# Reviewing a minibinder against an N-acetyltransferase domain-containing protein

The surface that this binder covered on its target, an N-acetyltransferase domain-containing protein, ran from a helix and the loop after it, across several strands, to a proline-rich loop. It mixed polar groups and exposed backbone with hydrophobic patches. All structures were computed, and every change in binding described here was predicted rather than measured.

Target sequence: MALSAPEPLNAGHDVSQFSCGKPALDHWLKTRALSNQERGFTVVMVVHDAGRVIGYYGLAPTAVLPTAMPRSIKTGQPPNPVPCLLLGQLATDQGWAGQGIGTGLLAHALTRCVQGAKLIGGRALIVNAIDPDAASFWRRRGFLPSKDDQLVLFRSIADIAASLDAGEVRK

Starting binder, 70 residues: DVFEKLEKLSLEELKKLFAKIMKYIDKKGYLSSAAEYKRIMKNAKEIKSKENMLNLMRIYSKLVEEYFSQ

Computed backbone of the complex, before any changes:
């Protein structure tokens, strides 16, 4: 077992066998992710076993209207629209489920969000949940739903940063 | 510069143009998901000022520039 640390997707990675149980996420990785990465539309980070991709996430810029944001996030009269970051995809191969890869990818993505927001701005991290079960997953992780759409969820960069700082205290 | 030209358009012209841009971008698969496309289009519909519409387009500047590079 030769698991990589998270690293940017490139043409040398093998995505052909990836299967996470969600066909849309499999399809996106296999047919869209590399082009999006190379053109600068999405940062795609992967974990692989000797070049075979077994987990990935994508981060992209996005915008949110202040009227759609939870009140706890839109304080301080944010600009309109509000620049934010999107976690557009997060998936792990079914053959690797239950080994903490998805949790590790999410932690890595949260760290990258905070770093990215320090460099170029961004008020919150956004997810578009596929269904109510997915939305529940995100709510348990501190994401707040939009008033307008329970499947659109937000977590402020400040809250993420505070959570990461607490986690960085010696165990 | 694409944004210099965009600044000369009316709000209504910017909305029509942005809809064309995002339809092309979605068709090319350059967005994260169909859900994100729908969210972007809802946001654009609800914008009521030219300044805010230009700000939206600037947030998506790489995608806007991709459209005009064709």
């Amino acid at each position: 077992m030769a698991l990589s640390a998270p690293e940017p997707l490139n043409a040398g990675h093998d995505v052909s066998q990836f299967s996470c149980g969600k066909p849309a996420l499999d399809h996106w990785l296999k047919t869209r992710a590399l082009s999006n990465q190379e053109r600068g539309f999405t940062v795609v980070m992967v974990v692989h076993d000797a070049g075979r991709v077994i987990g990935y996430y994508g981060l992209a810029p996005t915008a949110v209207l202040p009227t759609a944001m939870p009140r706890s996030i839109k304080t301080g009269q944010p600009p309109n629209p509000v620049p934010c970051l999107l976690l557009g995809q997060l998936a792990t191969d079914q053959g690797w489920a239950g080994q903490g890869i998805g949790t590790g990818l999410l932690a890595h993505a949260l760290t990258r969000c905070v770093q990215g927001a320090k460099l170029i701005g961004g008020r919150a991290l956004i997810v578009n949940a596929i269904d109510p079960d997915a939305a529940s997953f995100w709510r348990r992780r501190g994401f707040l739903p939009s008033k307008d759409d329970q499947l659109v969820l937000f977590r402020s960069i400040a809250d993420i940063a505070a959570s990461l700082d607490a986690g960085e205290v010696r165990k | 510069d694409v944004f210099e030209k965009l600044e000369k358009l009316s709000l209504e012209e910017l909305k029509k143009l942005f809809a064309k841009i995002m339809k092309y971008i979605d068709k090319k698969g350059y967005l994260s998901s169909a859900a994100e496309y729908k969210r972007i289009m809802k946001n654009a519909k609800e914008i009521k000022s030219k300044e805010n519409m230009l700000n939206l387009m600037r947030i998506y500047s790489k995608l806007v520039e991709e459209y005009f590079s064709q």

The binder met this surface with its third and fourth helices and nearby loops. Each design was made from, and compared with, the best one so far, called the baseline.

## 1. L31R+S32A+K42A

Predicted engagement of the target by the L31R+S32A+K42A variant waned sharply. In the baseline, the backbone of binder loop residue Ser32 hydrogen-bonded to target Gln89, while binder Leu31 and Lys42 only grazed the target. No reliable complex emerged, and no single mutation could be blamed.

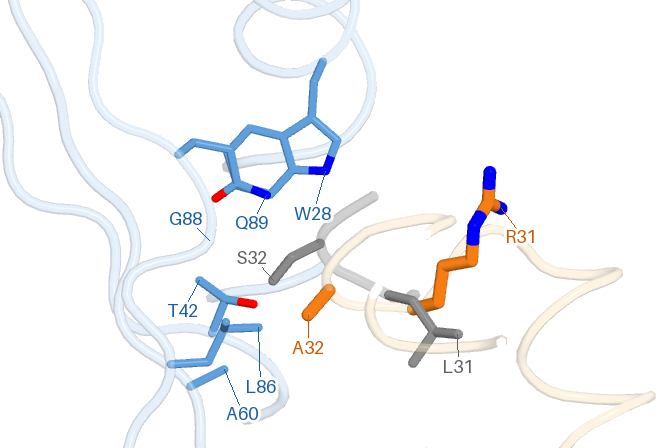
S32A and L31R near target Trp28, Leu86 and Gln89, with old side chains gray, new ones orange and target residues blue. Dashes in these pictures mark polar contacts in a single prediction; the description keeps to bonds found in a majority of the models.

## 2. A35V+L56F+I59L

For A35V+L56F+I59L, expected binding was far weaker than the baseline's. Binder Ala35 had brushed target Asn128, and on helix 4, Leu56 and Ile59 had rested against target Pro81. Larger or differently branched side chains may have fitted poorly, though the pose was too uncertain to tell.

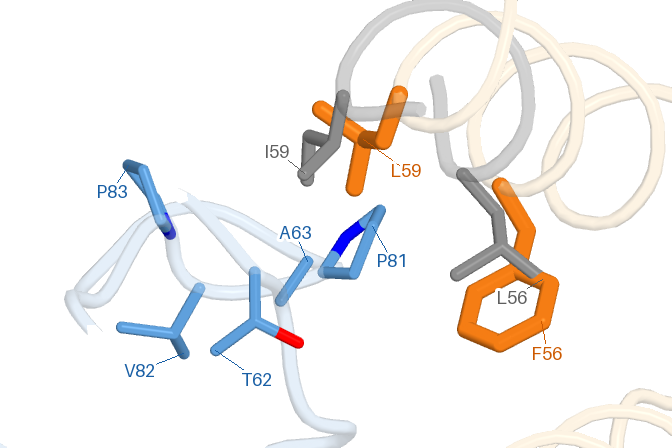
I59L and L56F beside target Ala63, Pro81 and Pro83.

## 3. A34E

Carrying A34E, the binder was predicted to bind much more weakly. Binder Ala34, in helix 3, had no lasting target contact, so contacts did not explain why the model could no longer place the binder with confidence.

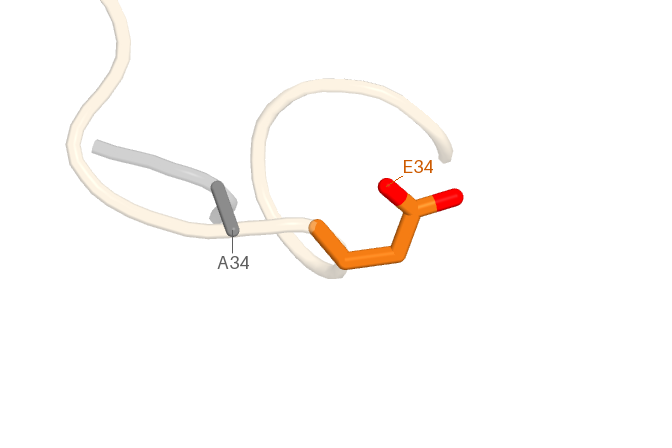
A34E laid onto the earlier pose, with no target residue close enough to draw.

## 4. Y30G

With Y30G, predicted affinity rose. Binder Tyr30 had hydrogen-bonded to target Arg39 and lain against Phe41, whereas glycine only skimmed target Asn36 and Phe41. Lost contacts could not explain a gain, but glycine may have let the loop settle more comfortably. This became the baseline.

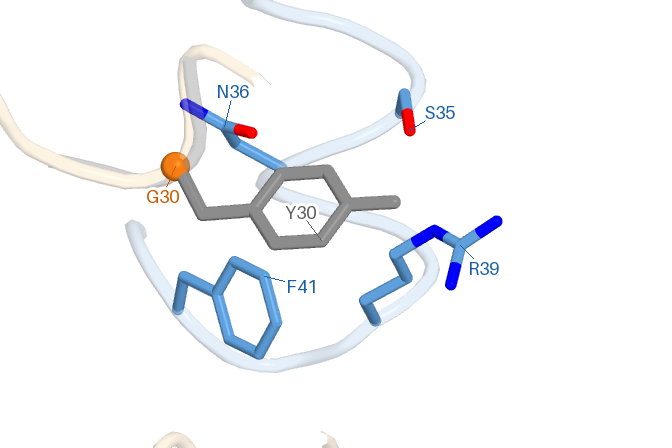
Y30G near target Asn36, Arg39 and Phe41.

## 5. N55R+E66K

N55R+E66K brought a large predicted gain in complex formation. On helix 4, binder Asn55 had hardly reached the target, but arginine hydrogen-bonded to the backbone of target Asn80 and lay against Pro81. Binder Lys66 stayed against target Arg39 and Phe41 but gave up glutamate's salt bridge to that arginine. Elsewhere, binder Ile25 gained contact with target Phe41, and binder Ile47 drew away from target Leu65.

Arginine's reach was a plausible source of the gain, but neither mutation was tested alone. Both were carried forward.

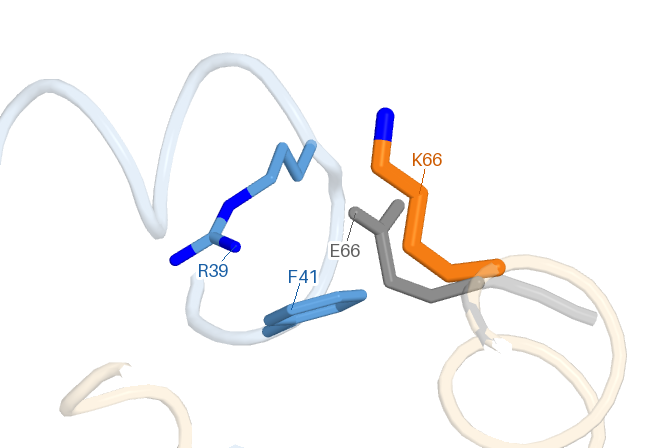
E66K beside target Arg39 and Phe41.

## 6. G29N+S32I+R39F

For G29N+S32I+R39F, predicted binding was far down. Binder Arg39, in helix 3, had hydrogen-bonded to target Thr62 and the backbone of Ala63, which a phenylalanine side chain cannot do. Binder Gly29 and Ser32, whose backbones had bonded to target Asn36 and Gln89, also grew bulkier. Any of these changes could have cost the design its well-defined pose.

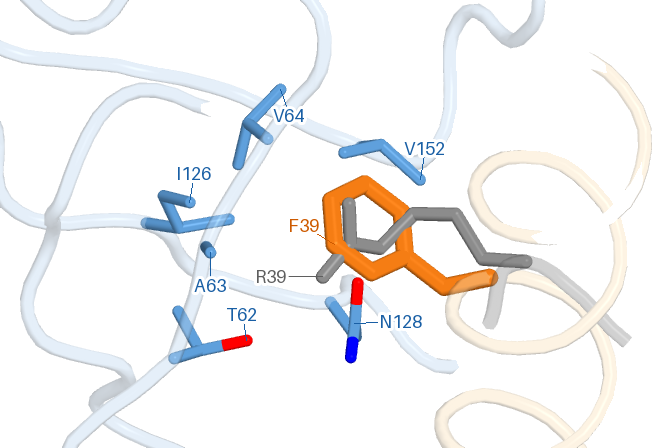
R39F among target Thr62, Ala63 and Val152.

## 7. N52Y

Modelled engagement by the N52Y variant dropped steeply. Binder Asn52, in helix 4, had sat against target Asn80. The binder now took a different pose, with tyrosine against target Met1, Leu3 and Trp96 and hydrogen-bonded to Gln99. The ring may have suited the original site poorly.

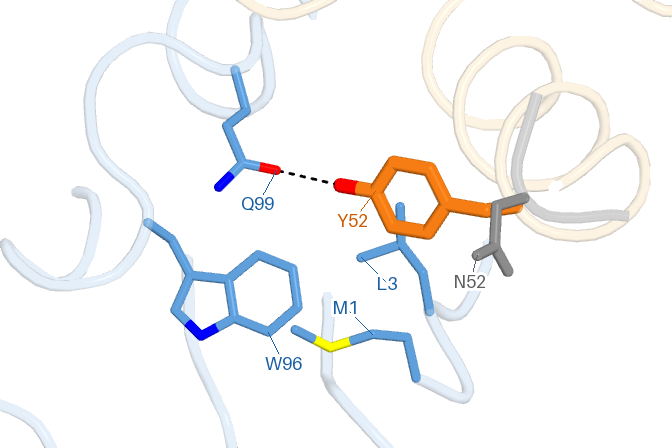
N52Y near target Met1, Leu3, Trp96 and Gln99, with the old binder laid onto the new pose.

## 8. I47L

For I47L, expected binding was on par with the baseline's. Leucine in this binder loop nestled against target Leu65 and Pro81, which isoleucine had only brushed, and binder Ser32 gained contact with target Gly88. The added packing brought no clear benefit, so Ile47 stayed.

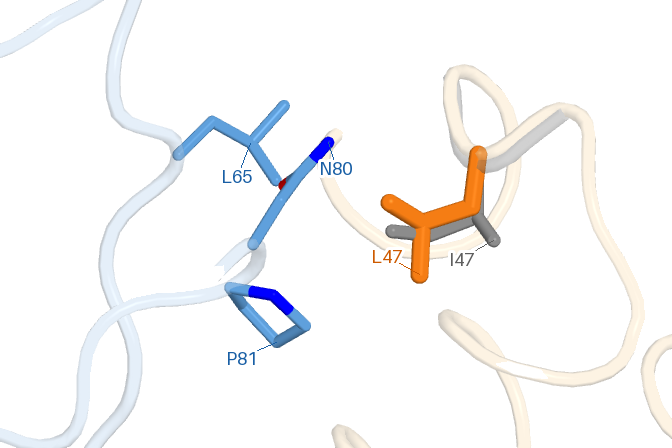
I47L beside target Leu65, Asn80 and Pro81.

## 9. G29Q+S32N+E36D

Carrying G29Q+S32N+E36D, the design was probably a much weaker binder, and its predicted pose was unreliable. Binder Glu36, in helix 3, had hydrogen-bonded to target Thr62 and Asn128. Aspartate kept the charge but may have been too short, although the loop mutations could also have been responsible.

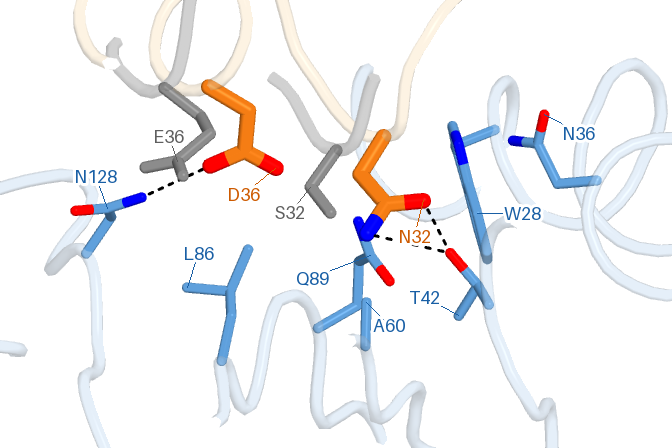
S32N and E36D near target Leu86, Gln89 and Asn128.

## 10. L63R

With L63R, predicted affinity stayed about where it was. Arginine on helix 4 kept leucine's packing against target Phe41 and added a hydrogen bond to its backbone. Binder Lys62 also settled against Phe41, but binder Arg55 lost its hold on target Asn80 and Pro81. These changes may have cancelled out, and Leu63 was retained.

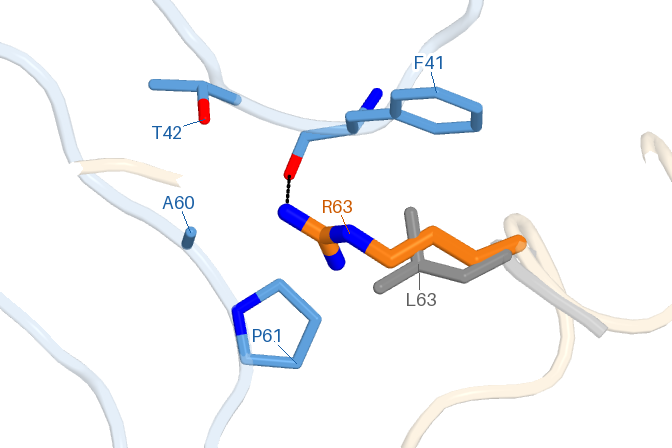
L63R beside target Phe41, Thr42 and Pro61.

## 11. E46L+L56F

E46L+L56F produced a large predicted loss in complex formation, leaving no dependable pose. Binder Glu46, in helix 3, had touched target Leu65 while lying near the like-charged Asp148. Binder Leu56 had lain against target Pro81, where phenylalanine may have been too bulky, as in design 2.

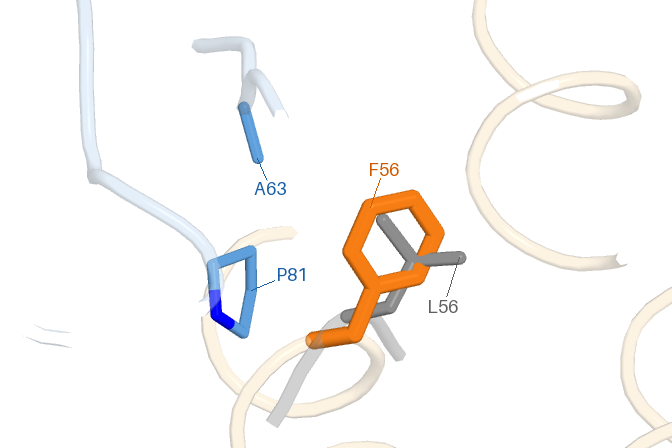
L56F beside target Ala63 and Pro81.

## 12. K28Q+G29T+K62Y

For K28Q+G29T+K62Y, computed binding was sharply down. Binder Lys28 and Lys62 had made only glancing contacts, while Gly29 had bonded to target Asn36. The binder shifted to another pose, with Gln28 at target Ser163, Thr29 at Leu164 and Tyr62 at Ala107 and His108. These contacts apparently made a poor substitute for the original interface.

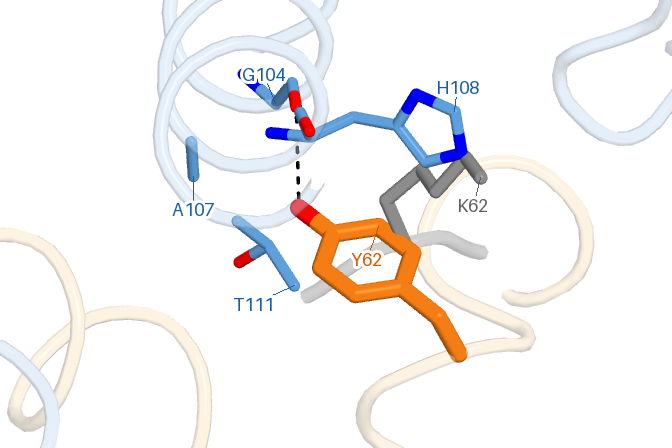
K62Y near target Ala107 and His108, with the old binder laid onto the new pose.

## 13. E46L

Predicted engagement by the E46L variant persisted essentially unchanged. Leucine kept the contact with target Leu65 and removed the like charge near target Asp148, to no evident advantage, so binder Glu46 stayed. This pointed to L56F as the likelier cause of the loss in design 11.

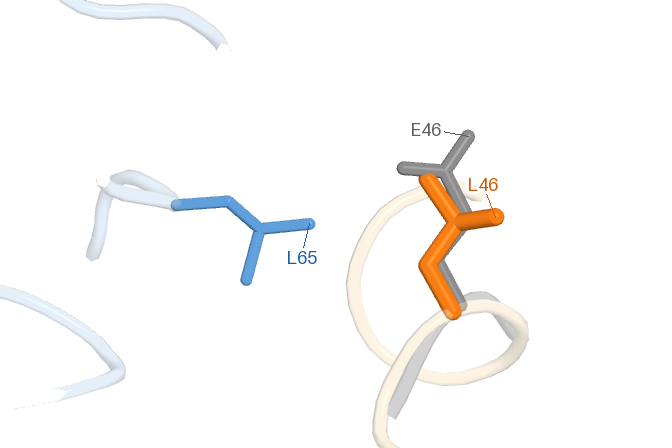
E46L beside target Leu65.

## 14. E36Q

For E36Q, expected binding was far weaker than the baseline's. Glutamine still lay against target Leu86 but lost glutamate's hydrogen bonds to target Thr62 and Asn128. Binder Arg39 also let go of target Thr62 and Ala63, forming a salt bridge with target Asp149.

Glutamine is nearly the same size as glutamate, but its amide is neutral and replaces an accepting oxygen with a donor. The carboxylate therefore seemed to organize this polar network, perhaps also holding the binder's arginine in place.

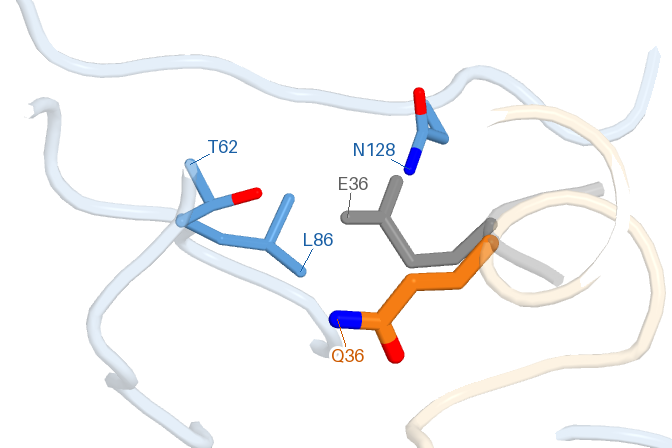
E36Q among target Thr62, Leu86 and Asn128.

## 15. L63I

Carrying L63I, the binder was predicted to bind much like the baseline. Isoleucine covered target Phe41 as leucine had, suggesting that branching mattered little here. Binder Leu63 was kept.

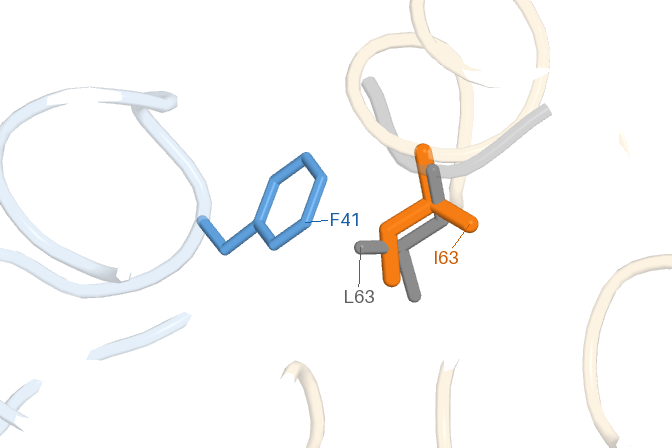
L63I beside target Phe41.

## 16. S10N+L56A+K66Y

With S10N+L56A+K66Y, modelled affinity rose. Binder Tyr66 lay against target Arg39 and Phe41, as lysine had, and added a hydrogen bond to that arginine. Binder Ala56 still touched target Pro81, position 10 remained without steady contact, and binder Asn43 lost its bond to the backbone of target Ala63.

A neutral ring with a hydroxyl plausibly suited the cationic, aromatic patch better than lysine, but no mutation was isolated. All three entered the baseline.

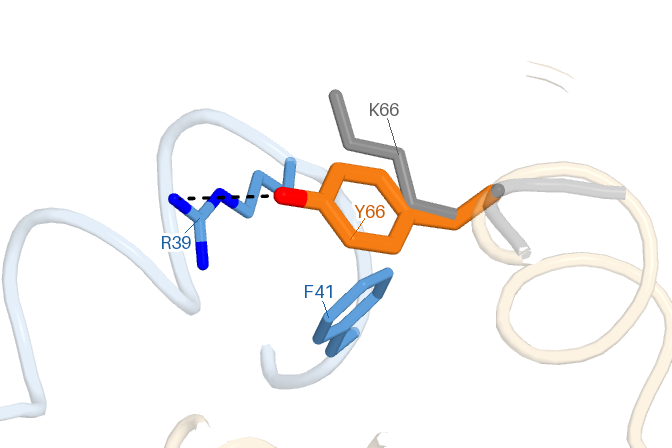
K66Y beside target Arg39 and Phe41.

## 17. K28W+S32M+E36R

K28W+S32M+E36R caused a steep predicted loss in complex formation, with no credible pose. Binder Lys28, at the end of helix 2, and Ser32 became bulkier near the target's helix and Gln89. Binder Arg36 replaced the carboxylate that had bonded to target Thr62 and Asn128, which design 14 suggested could be damaging enough alone.

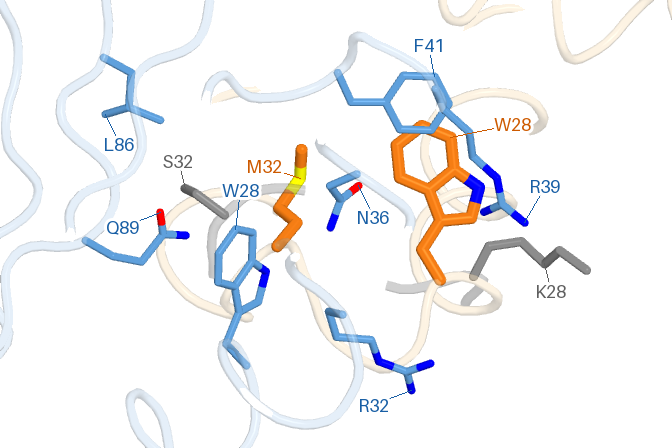
K28W and S32M laid onto the earlier pose, near target Trp28, Arg32 and Gln89.

## 18. G29W+Y66L

For G29W+Y66L, predicted binding was far down, and the pose could not be trusted. Tryptophan may have crowded the loop where binder Gly29 had bonded to target Asn36. Leucine also could not reproduce binder Tyr66's hydrogen bond to target Arg39. Their effects could not be separated.

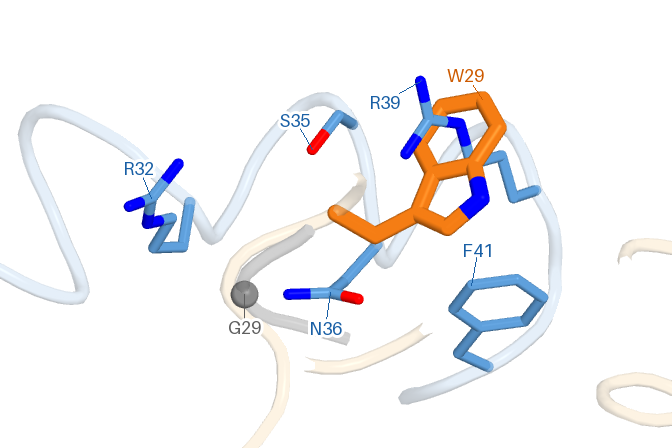
G29W laid onto the earlier pose, near target Arg32, Asn36 and Arg39.

## The resulting binder

Design 16 was the best overall, differing from the start by S10N+Y30G+N55R+L56A+E66Y. It had a confidently modelled interface and far better predicted binding than the starting binder.

Final sequence: DVFEKLEKLNLEELKKLFAKIMKYIDKKGGLSSAAEYKRIMKNAKEIKSKENMLRAMRIYSKLVEYYFSQ

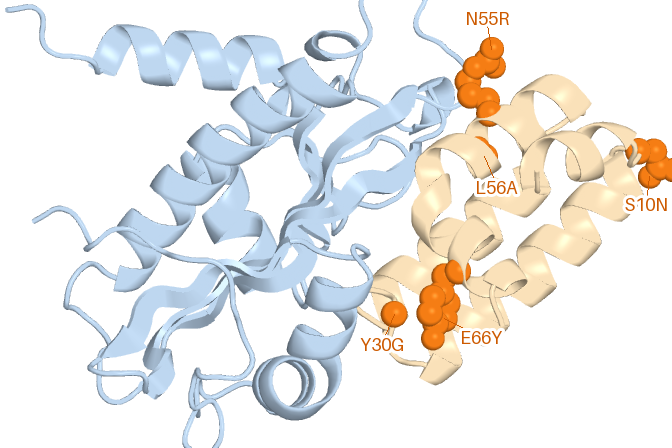
The final complex, with the target pale blue, the binder pale orange and side chains that differ from the start as orange spheres.

## What this target wants from a binder

On the target's strands, the predictions favored glutamate at binder position 36, facing target Thr62 and Asn128. Binder Arg39 and Tyr60 hydrogen-bonded to target Thr62 and the Ala63 backbone, though neither was tested alone.

Along the target's helix, they favored a compact binder loop, with Gly29, Gly30 and Ser32, whose backbone reached target Trp28, Asn36 and Gln89. Every design that replaced Gly29 or Ser32 fared badly, always alongside other mutations.

Around target Pro81, the favored combination was a long hydrogen-bond donor, binder Arg55, with aliphatic packing from Ala56 and Ile59. Target Phe41 accepted leucine, isoleucine or arginine at binder position 63. Binder Tyr66 appeared to suit target Arg39 and Phe41, without needing a salt bridge.

The predictions argued against glutamine at binder position 36, glutamate at 34, tyrosine at 52 and probably phenylalanine at 56. They gave no clear reward for leucine at binder position 46 or 47, beside target Leu65, and favored preserving the polar network over simply adding contacts.